# Side-chain replacements in a minibinder against a stress-response A/B barrel protein

The site on this target, a stress-response A/B barrel domain-containing protein from leotiomyceta, posed a problem of mixed chemistry. Its largely helical surface placed valine, proline and leucine among charged and polar side chains. A binder had to cover the nonpolar groups without cutting their polar neighbours off from water and leaving them unpartnered.

Target sequence: MAVYHIVLFRLKQGVTPAQLAQWSKISQAMVGQVPGLKSLKTNTPLPICVPRAKGFDMGLVAVLEKPEDLPVYAVHPAHLEVQKLREEICEDTLAYDLEFEE

Starting 65-residue minibinder: GNGNGANMSRAEKERRVREFLAEVARAIRKVMKSEAEVEEMLRKAYDMLMEAEDPDKMIEDLLAG

Here is the predicted structure of the unmutated complex.
Amino acid sequence: MAVYHIVLFRLKQGVTPAQLAQWSKISQAMVGQVPGLKSLKTNTPLPICVPRAKGFDMGLVAVLEKPEDLPVYAVHPAHLEVQKLREEICEDTLAYDLEFEE
Amino acid sequence: GNGNGANMSRAEKERRVREFLAEVARAIRKVMKSEAEVEEMLRKAYDMLMEAEDPDKMIEDLLAG
Repeated sequence: MAVYHIVLFRLKQGVTPAQLAQWSKISQAMVGQVPGLKSLKTNTPLPICVPRAKGFDMGLVAVLEKPEDLPVYAVHPAHLEVQKLREEICEDTLAYDLEFEE
Repeated sequence: GNGNGANMSRAEKERRVREFLAEVARAIRKVMKSEAEVEEMLRKAYDMLMEAEDPDKMIEDLLAG
């Protein structure tokens, strides 16, 4: 059963568009490197939803083939590189993993 | 309560790290990586987690990213 790995982030003050673009680039590059990672999308919230976003101002949705792929994703070298940059630019995260049948 | 991971014994830290990495190892074998690559990834993850002052927090941060 597929897993939707959903992460919302609060950015630190002073994060630049270039830093966000780099984070998005290396995050998306994990597709094809991390086994079981089918897709990964990142973006900032639509302007209309910002008032109710509770301060989260960046988001990620990844699709994994099965729940067992999540621990592998977490420690995979490509993700460790993403994690380093995330720690530099993000103050806080909220993560949700949702399982769906095909 | 108010307990922190700052004073976790080495034996307890090793037990928690080994439990998490056993889960990773089981999952990785299902995706058919070479044994050498699996061992290298697990060894690097083990060293990183054992160097962390709070490996549980590091695991949570990795899973939340």

All structures and binding effects described here were computed, and none was measured.

In the starting model, binder helix 1 lay against target P35, E68, P71, V72 and V75, and helix 2 met target H76, P77 and L80. Helix 3 reached target L70, A74, L80 and Q83, while the backbone of the binder's terminal G65 hydrogen-bonded to target H5 and Y73. Every replacement was in the binder, and each mutant was compared with the parent sequence, meaning the best design at that point.

## D61N+L62Q

D61N+L62Q led to a predicted loss of affinity. In helix 3 of the parent, the D61 backbone had hydrogen-bonded to target Q83, and L62 had rested against target A74, L80 and Q83. The mutant could not be placed reliably on the target, leaving its contacts unknown. A polar amide may have been a poor substitute for leucine on that patch, although the two replacements were not separated.

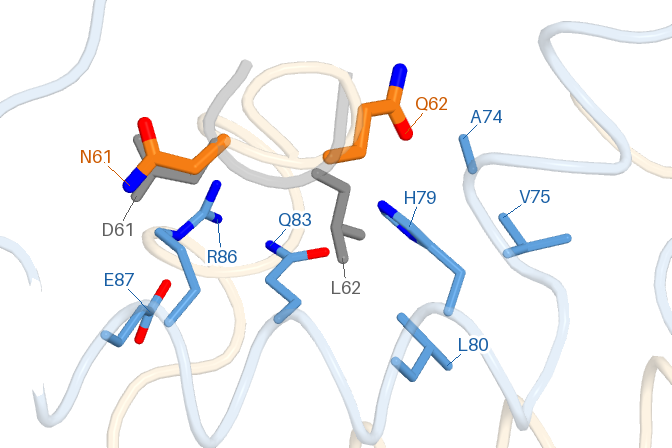
D61N+L62Q near target A74, L80 and Q83, with old side chains in gray, new ones in orange and target residues in blue. The close-ups each come from a single predicted structure, whose polar contacts are dashed; some don't hold up in repeat predictions, and the text doesn't count them.

## M41E

M41E was modelled as a probable impairment. M41, in helix 2, had lain against target H76 and P77, and no trustworthy bound arrangement emerged with glutamate in its place. A carboxylate is costly to withdraw from water, which plausibly made it unsuitable for covering those two rings.

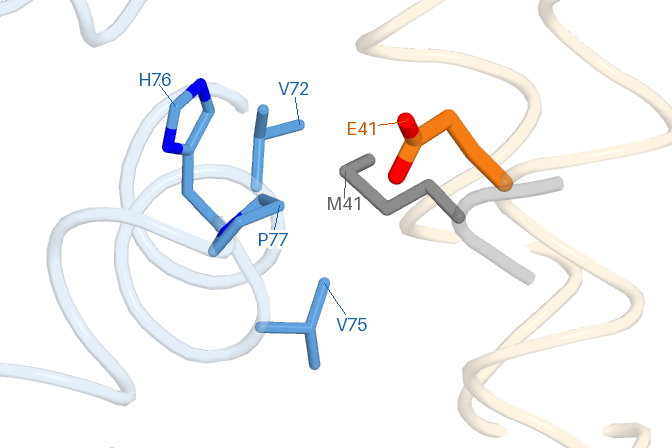
M41E with target V72, V75, H76 and P77.

## L62K+L63V

Here L62K+L63V lowered predicted binding. Between them, the two helix 3 leucines had covered target L70, A74, L80 and Q83. The mutant's position on the target was too uncertain to assign new contacts. The charge at position 62, the shorter side chain at 63 or valine's weaker preference for a helix could each have contributed.

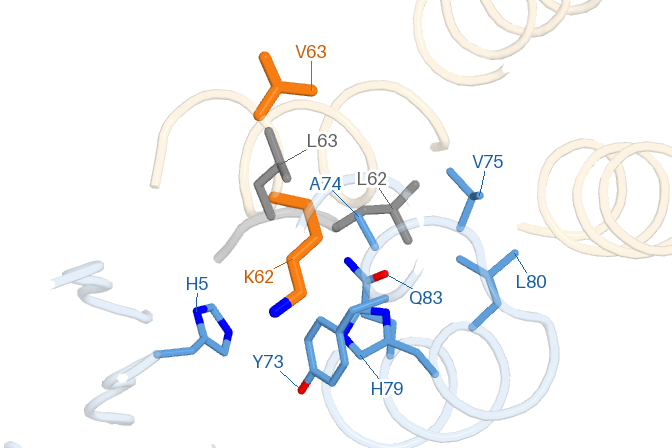
L62K+L63V with target residues including Y73, A74, L80 and Q83.

## K33E

The prediction classed K33E as affinity-preserving. Neither lysine nor glutamate at this loop position made a lasting contact with the target, which probably explained why the charge could be reversed. Elsewhere, binder D61 exchanged its backbone hydrogen bond to target Q83 for a salt bridge with target R86, and the backbone of binder A64 also bonded to that arginine. The starting design remained the parent sequence.

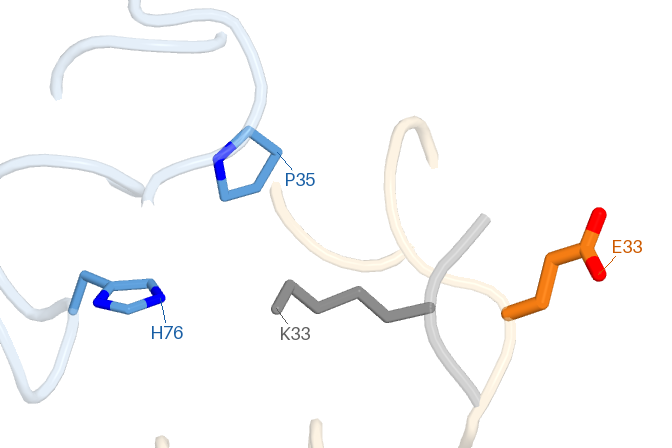
K33E with target P35 and H76.

## M48F

M48F rendered the binder far stickier toward the target in the prediction. Methionine at this helix 2 position had touched only target L80, whereas phenylalanine spanned target L80, Q83 and K84. Its broad, rigid ring probably suited a surface formed by the leucine and the hydrocarbon portions of its two polar neighbours.

Binder K44 also settled against target P77, and binder M58 against target Q83. A backbone hydrogen bond appeared between binder A64 and target R86, while the one between binder D61 and target Q83 disappeared. M48F was carried forward.

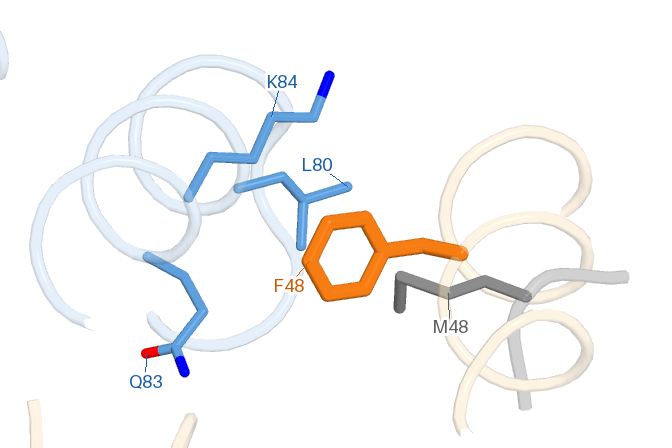
M48F with target L80, Q83 and K84.

## F48Y

The predicted effect of F48Y on affinity was detrimental. Tyrosine retained target L80 and K84, but both it and binder M58 lost contact with target Q83. Since the only chemical difference was a hydroxyl, the site seemed to accommodate extra length or polarity at the ring's tip poorly.

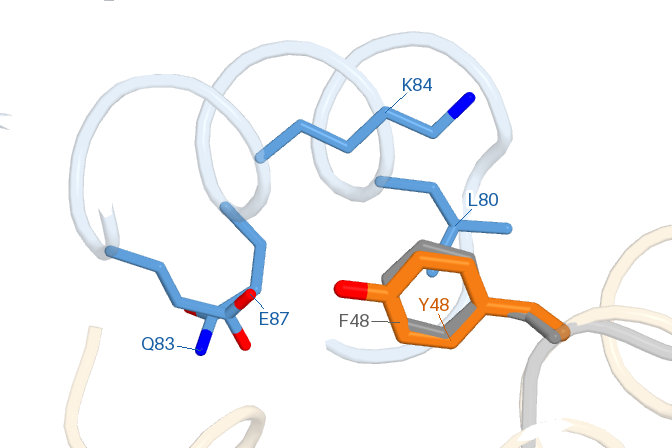
F48Y with target L80, Q83, K84 and E87.

## A27T+A45R

A27T+A45R produced a large predicted loss of affinity. In helix 1, A27 had only grazed target E68, P71 and V72, and threonine made firmer contact with the first two. In helix 2, A45 had sat against target V75. Arginine kept that contact, reached target L80, and hydrogen-bonded to target Q83 and the backbone of target A74.

The surrounding interface shifted as well. Binder I28 gained target V75 and binder M32 gained target V72, but binder V24, V31 and M58 lost target P35's and its fellow partners' support: target P71, P35 and Q83, respectively. Fitting a long, charged side chain into an alanine's space may have cost more than its hydrogen bonds returned, though a contribution from threonine could not be excluded.

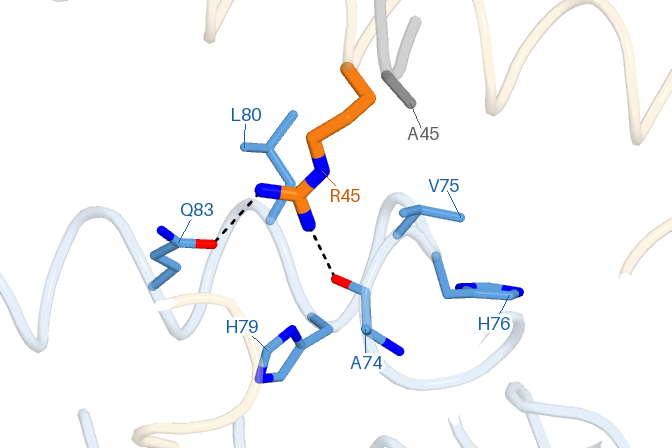
A45R with target residues including A74, V75, L80 and Q83.

## A27M+L62Q

A27M+L62Q was computed to be a probable impairment. Methionine turned the light contacts of A27 into packing against target P71, but Q62 merely brushed target A74, where leucine had covered target A74, L80 and Q83. Binder F20, V24 and V31 each lost a contact, while binder I28, M32 and M58 found new ones. Both mutants containing L62Q had now fared worse, suggesting a need for nonpolar packing there without isolating it.

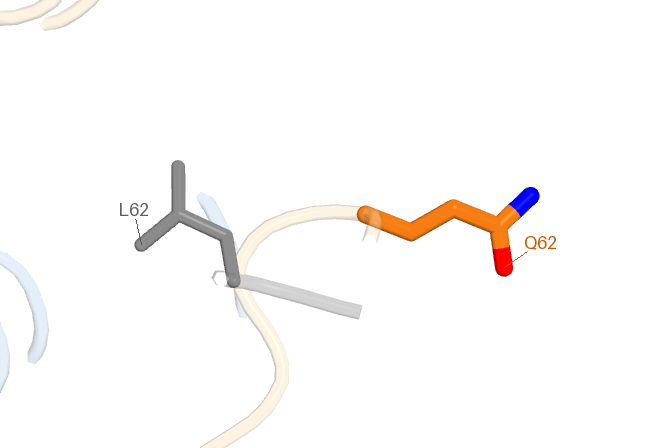
L62Q with the old binder laid onto the new pose and no target residue close enough to be drawn.

## F48Q

Here F48Q reduced modelled binding. Glutamine still touched target L80 and K84 and added a hydrogen bond to the backbone of that leucine. As with tyrosine, however, binder positions 48 and 58 both lost target Q83. The new bond apparently did not compensate for the ring's wider nonpolar face.

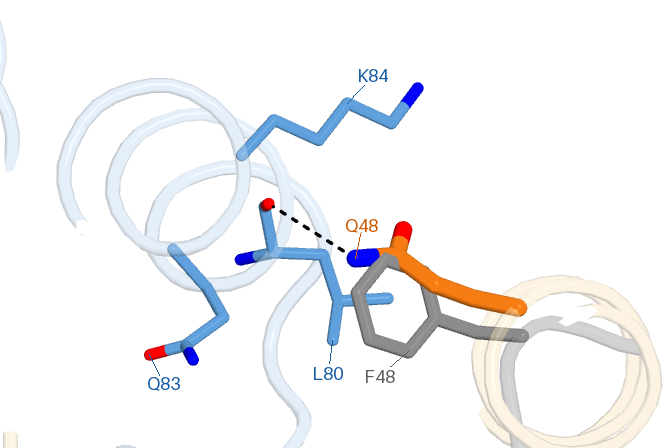
F48Q with target L80, Q83 and K84.

## V38I+M58K

V38I+M58K was predicted to be affinity-enhancing. Position 38, in helix 2, had no persistent target contact with either side chain. In helix 3, M58 had leaned on target Q83, whereas K58 formed a salt bridge with target E87. Binder D61 regained its backbone hydrogen bond to target Q83 and binder L62 reached target H79, while binder A64 lost its bond to target R86.

The charge pair offered the most direct explanation, but isoleucine might also have helped within the binder's own fold. Both replacements joined M48F in the parent sequence.

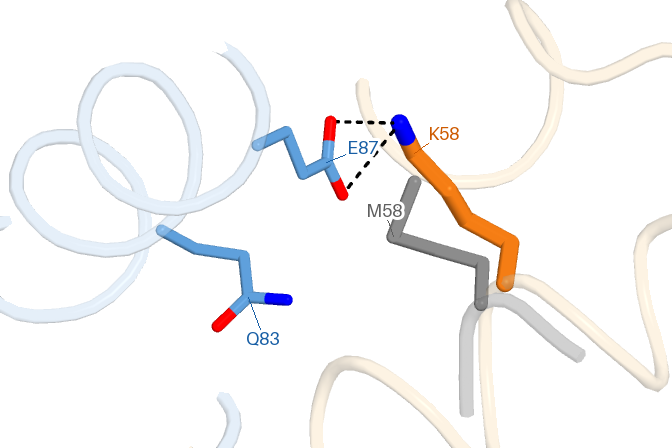
M58K with target Q83 and E87.

## F48L

The expected effect of F48L on affinity was unfavorable. Leucine only skimmed target L80, where phenylalanine had extended across target L80, Q83 and K84. Binder L62 also lost target A74, and helix 1 contacts shifted around target E68 and P71. Nonpolar character alone therefore seemed insufficient at position 48, with reach and shape probably mattering too.

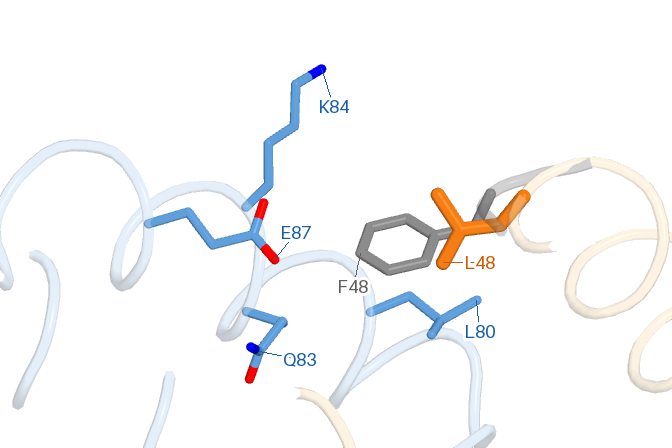
F48L with target L80, Q83, K84 and E87.

## M41I

M41I gave a predicted affinity roughly on a par with the parent sequence. Isoleucine covered target V75, H76 and P77, just as methionine had. Elsewhere, binder L62 gained target V75 and binder V31 lost target E68. Set beside M41E, this suggested that nonpolar character mattered more here than exact shape. The parent kept M41.

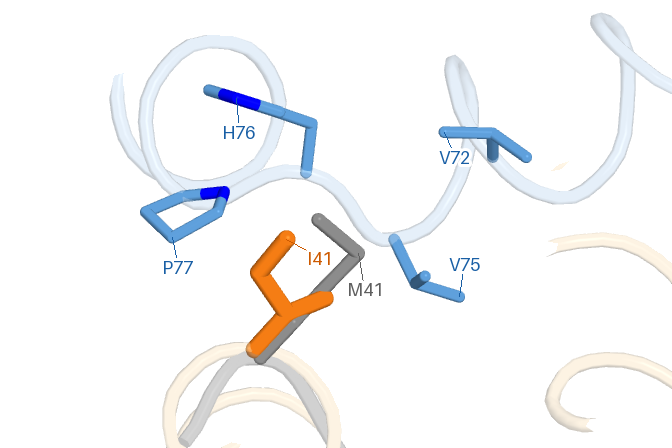
M41I with target V72, V75, H76 and P77.

## A27E+A64G

A27E+A64G was a probable wash in the prediction. Glutamate at position 27 touched target P71, as alanine had. Near the end of helix 3, the A64 backbone had hydrogen-bonded to target T93, whereas glycine made only glancing contact with target strand residues H5, V7, T93 and A95. Either both changes mattered little or their effects cancelled, and neither was retained.

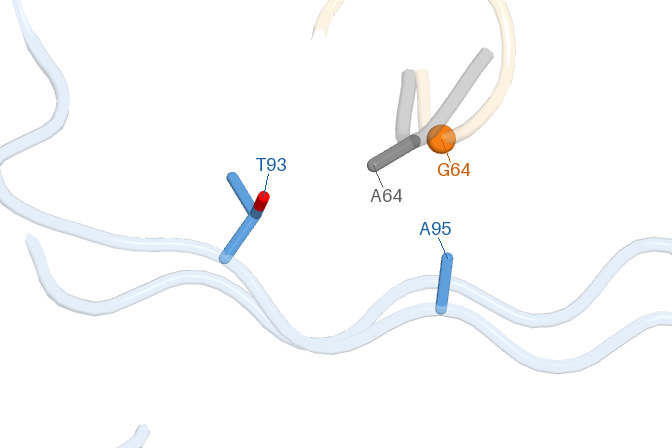
A64G with target T93 and A95.

## I28A

Here I28A raised predicted binding. Isoleucine in helix 1 had packed against target V72, which alanine scarcely reached. Binder A27 gained target E68, but binder V31 lost target V72, binder L62 lost target A74, and binder D61 lost its backbone hydrogen bond to target Q83.

These contacts did not explain the improvement. The smaller side chain may have let helix 1 sit more comfortably, but that remained conjecture. I28A entered the parent sequence.

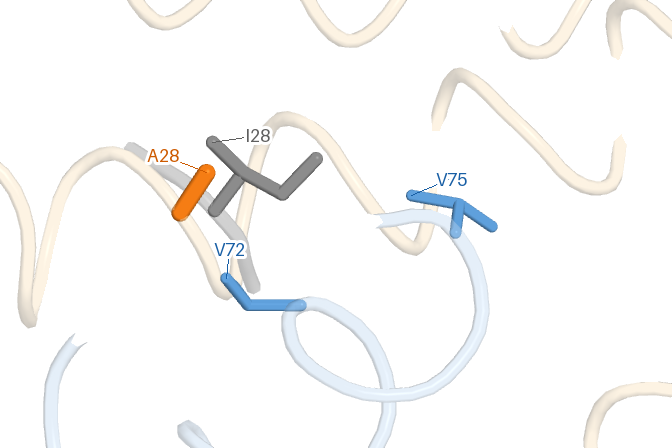
I28A with target V72 and V75.

## K30E

K30E was modelled as affinity-preserving. Both lysine and glutamate at this helix 1 position lay against target E68. Reversing a charge beside an acidic residue might have seemed costly, but the lysine had made a packing contact rather than a salt bridge, so its charge probably contributed little. K30 stayed in the parent.

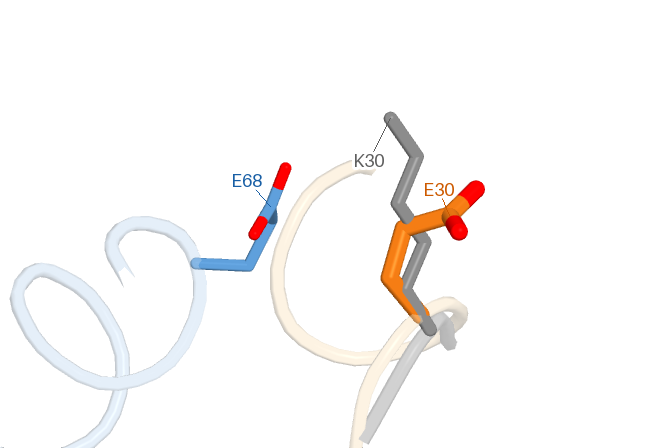
K30E with target E68.

## A45Q

A45Q was predicted to leave the binder less sticky toward the target. Glutamine maintained alanine's contact with target V75, but binder F48 lost target Q83 and binder L62 lost target L80. The larger, polar side chain seemed to disturb nearby packing. This single replacement supported the preference for a small residue at position 45 that A27T+A45R had suggested.

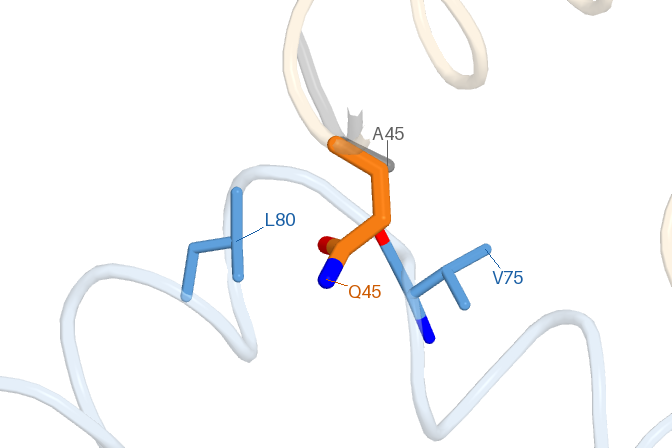
A45Q with target V75 and L80.

## M41I

M41I, now made in the parent containing A28, had no appreciable effect on expected affinity. Methionine in this background had touched target V72 as well as target V75, H76 and P77. Isoleucine kept all but the first, so the extra reach appeared dispensable. The parent sequence was unchanged.

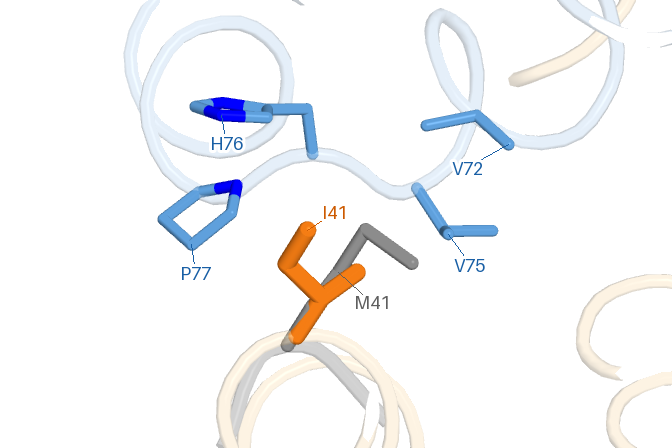
M41I beside target V72, V75, H76 and P77.

## The resulting design and the target's preferences

The best design overall carried I28A+V38I+M48F+M58K. Its predicted binding was far better than that of the start, and its interface was modelled with confidence.

Final sequence: GNGNGANMSRAEKERRVREFLAEVARAARKVMKSEAEIEEMLRKAYDFLMEAEDPDKKIEDLLAG

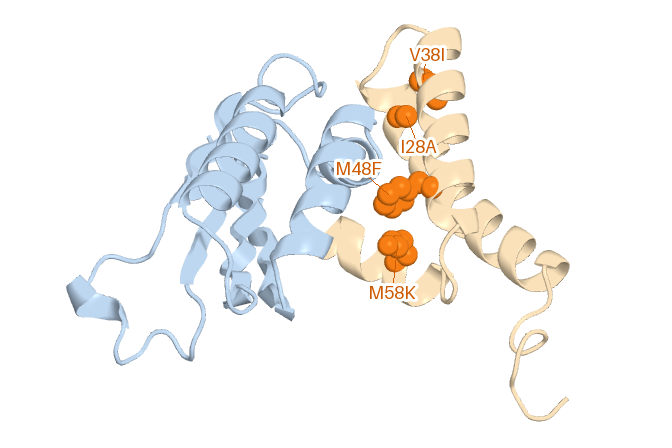
The whole final complex, with the target in pale blue, the binder in pale orange and side chains that differ from the start as orange spheres.

The predictions favored nonpolar coverage of the target's helical surface, most clearly by phenylalanine at binder position 48, across target L80, Q83 and K84. Methionine, leucine, tyrosine and glutamine all fared worse there. Binder position 41 accepted methionine or isoleucine over target V75, H76 and P77, and position 45 did best with alanine against target V75. Leucine appeared preferable at binder position 62, against target L80 and Q83, although it was replaced only in pairs. Binder F20 and V24 added packing on target V75, and the binder G65 backbone bonded to target H5, Y73 and H79, but these positions were never varied.

Lysine at binder position 58, opposite target E87, was favored together with I38, and alanine was preferred to isoleucine at position 28. Glutamate was tolerated at binder positions 30 and 33, and at 27 alongside A64G, without predicted benefit. The predictions argued against a negative charge at binder position 41, long polar side chains at 45, polar or charged ones at 62, and giving up the phenylalanine at 48, even in exchange for a hydrogen bond.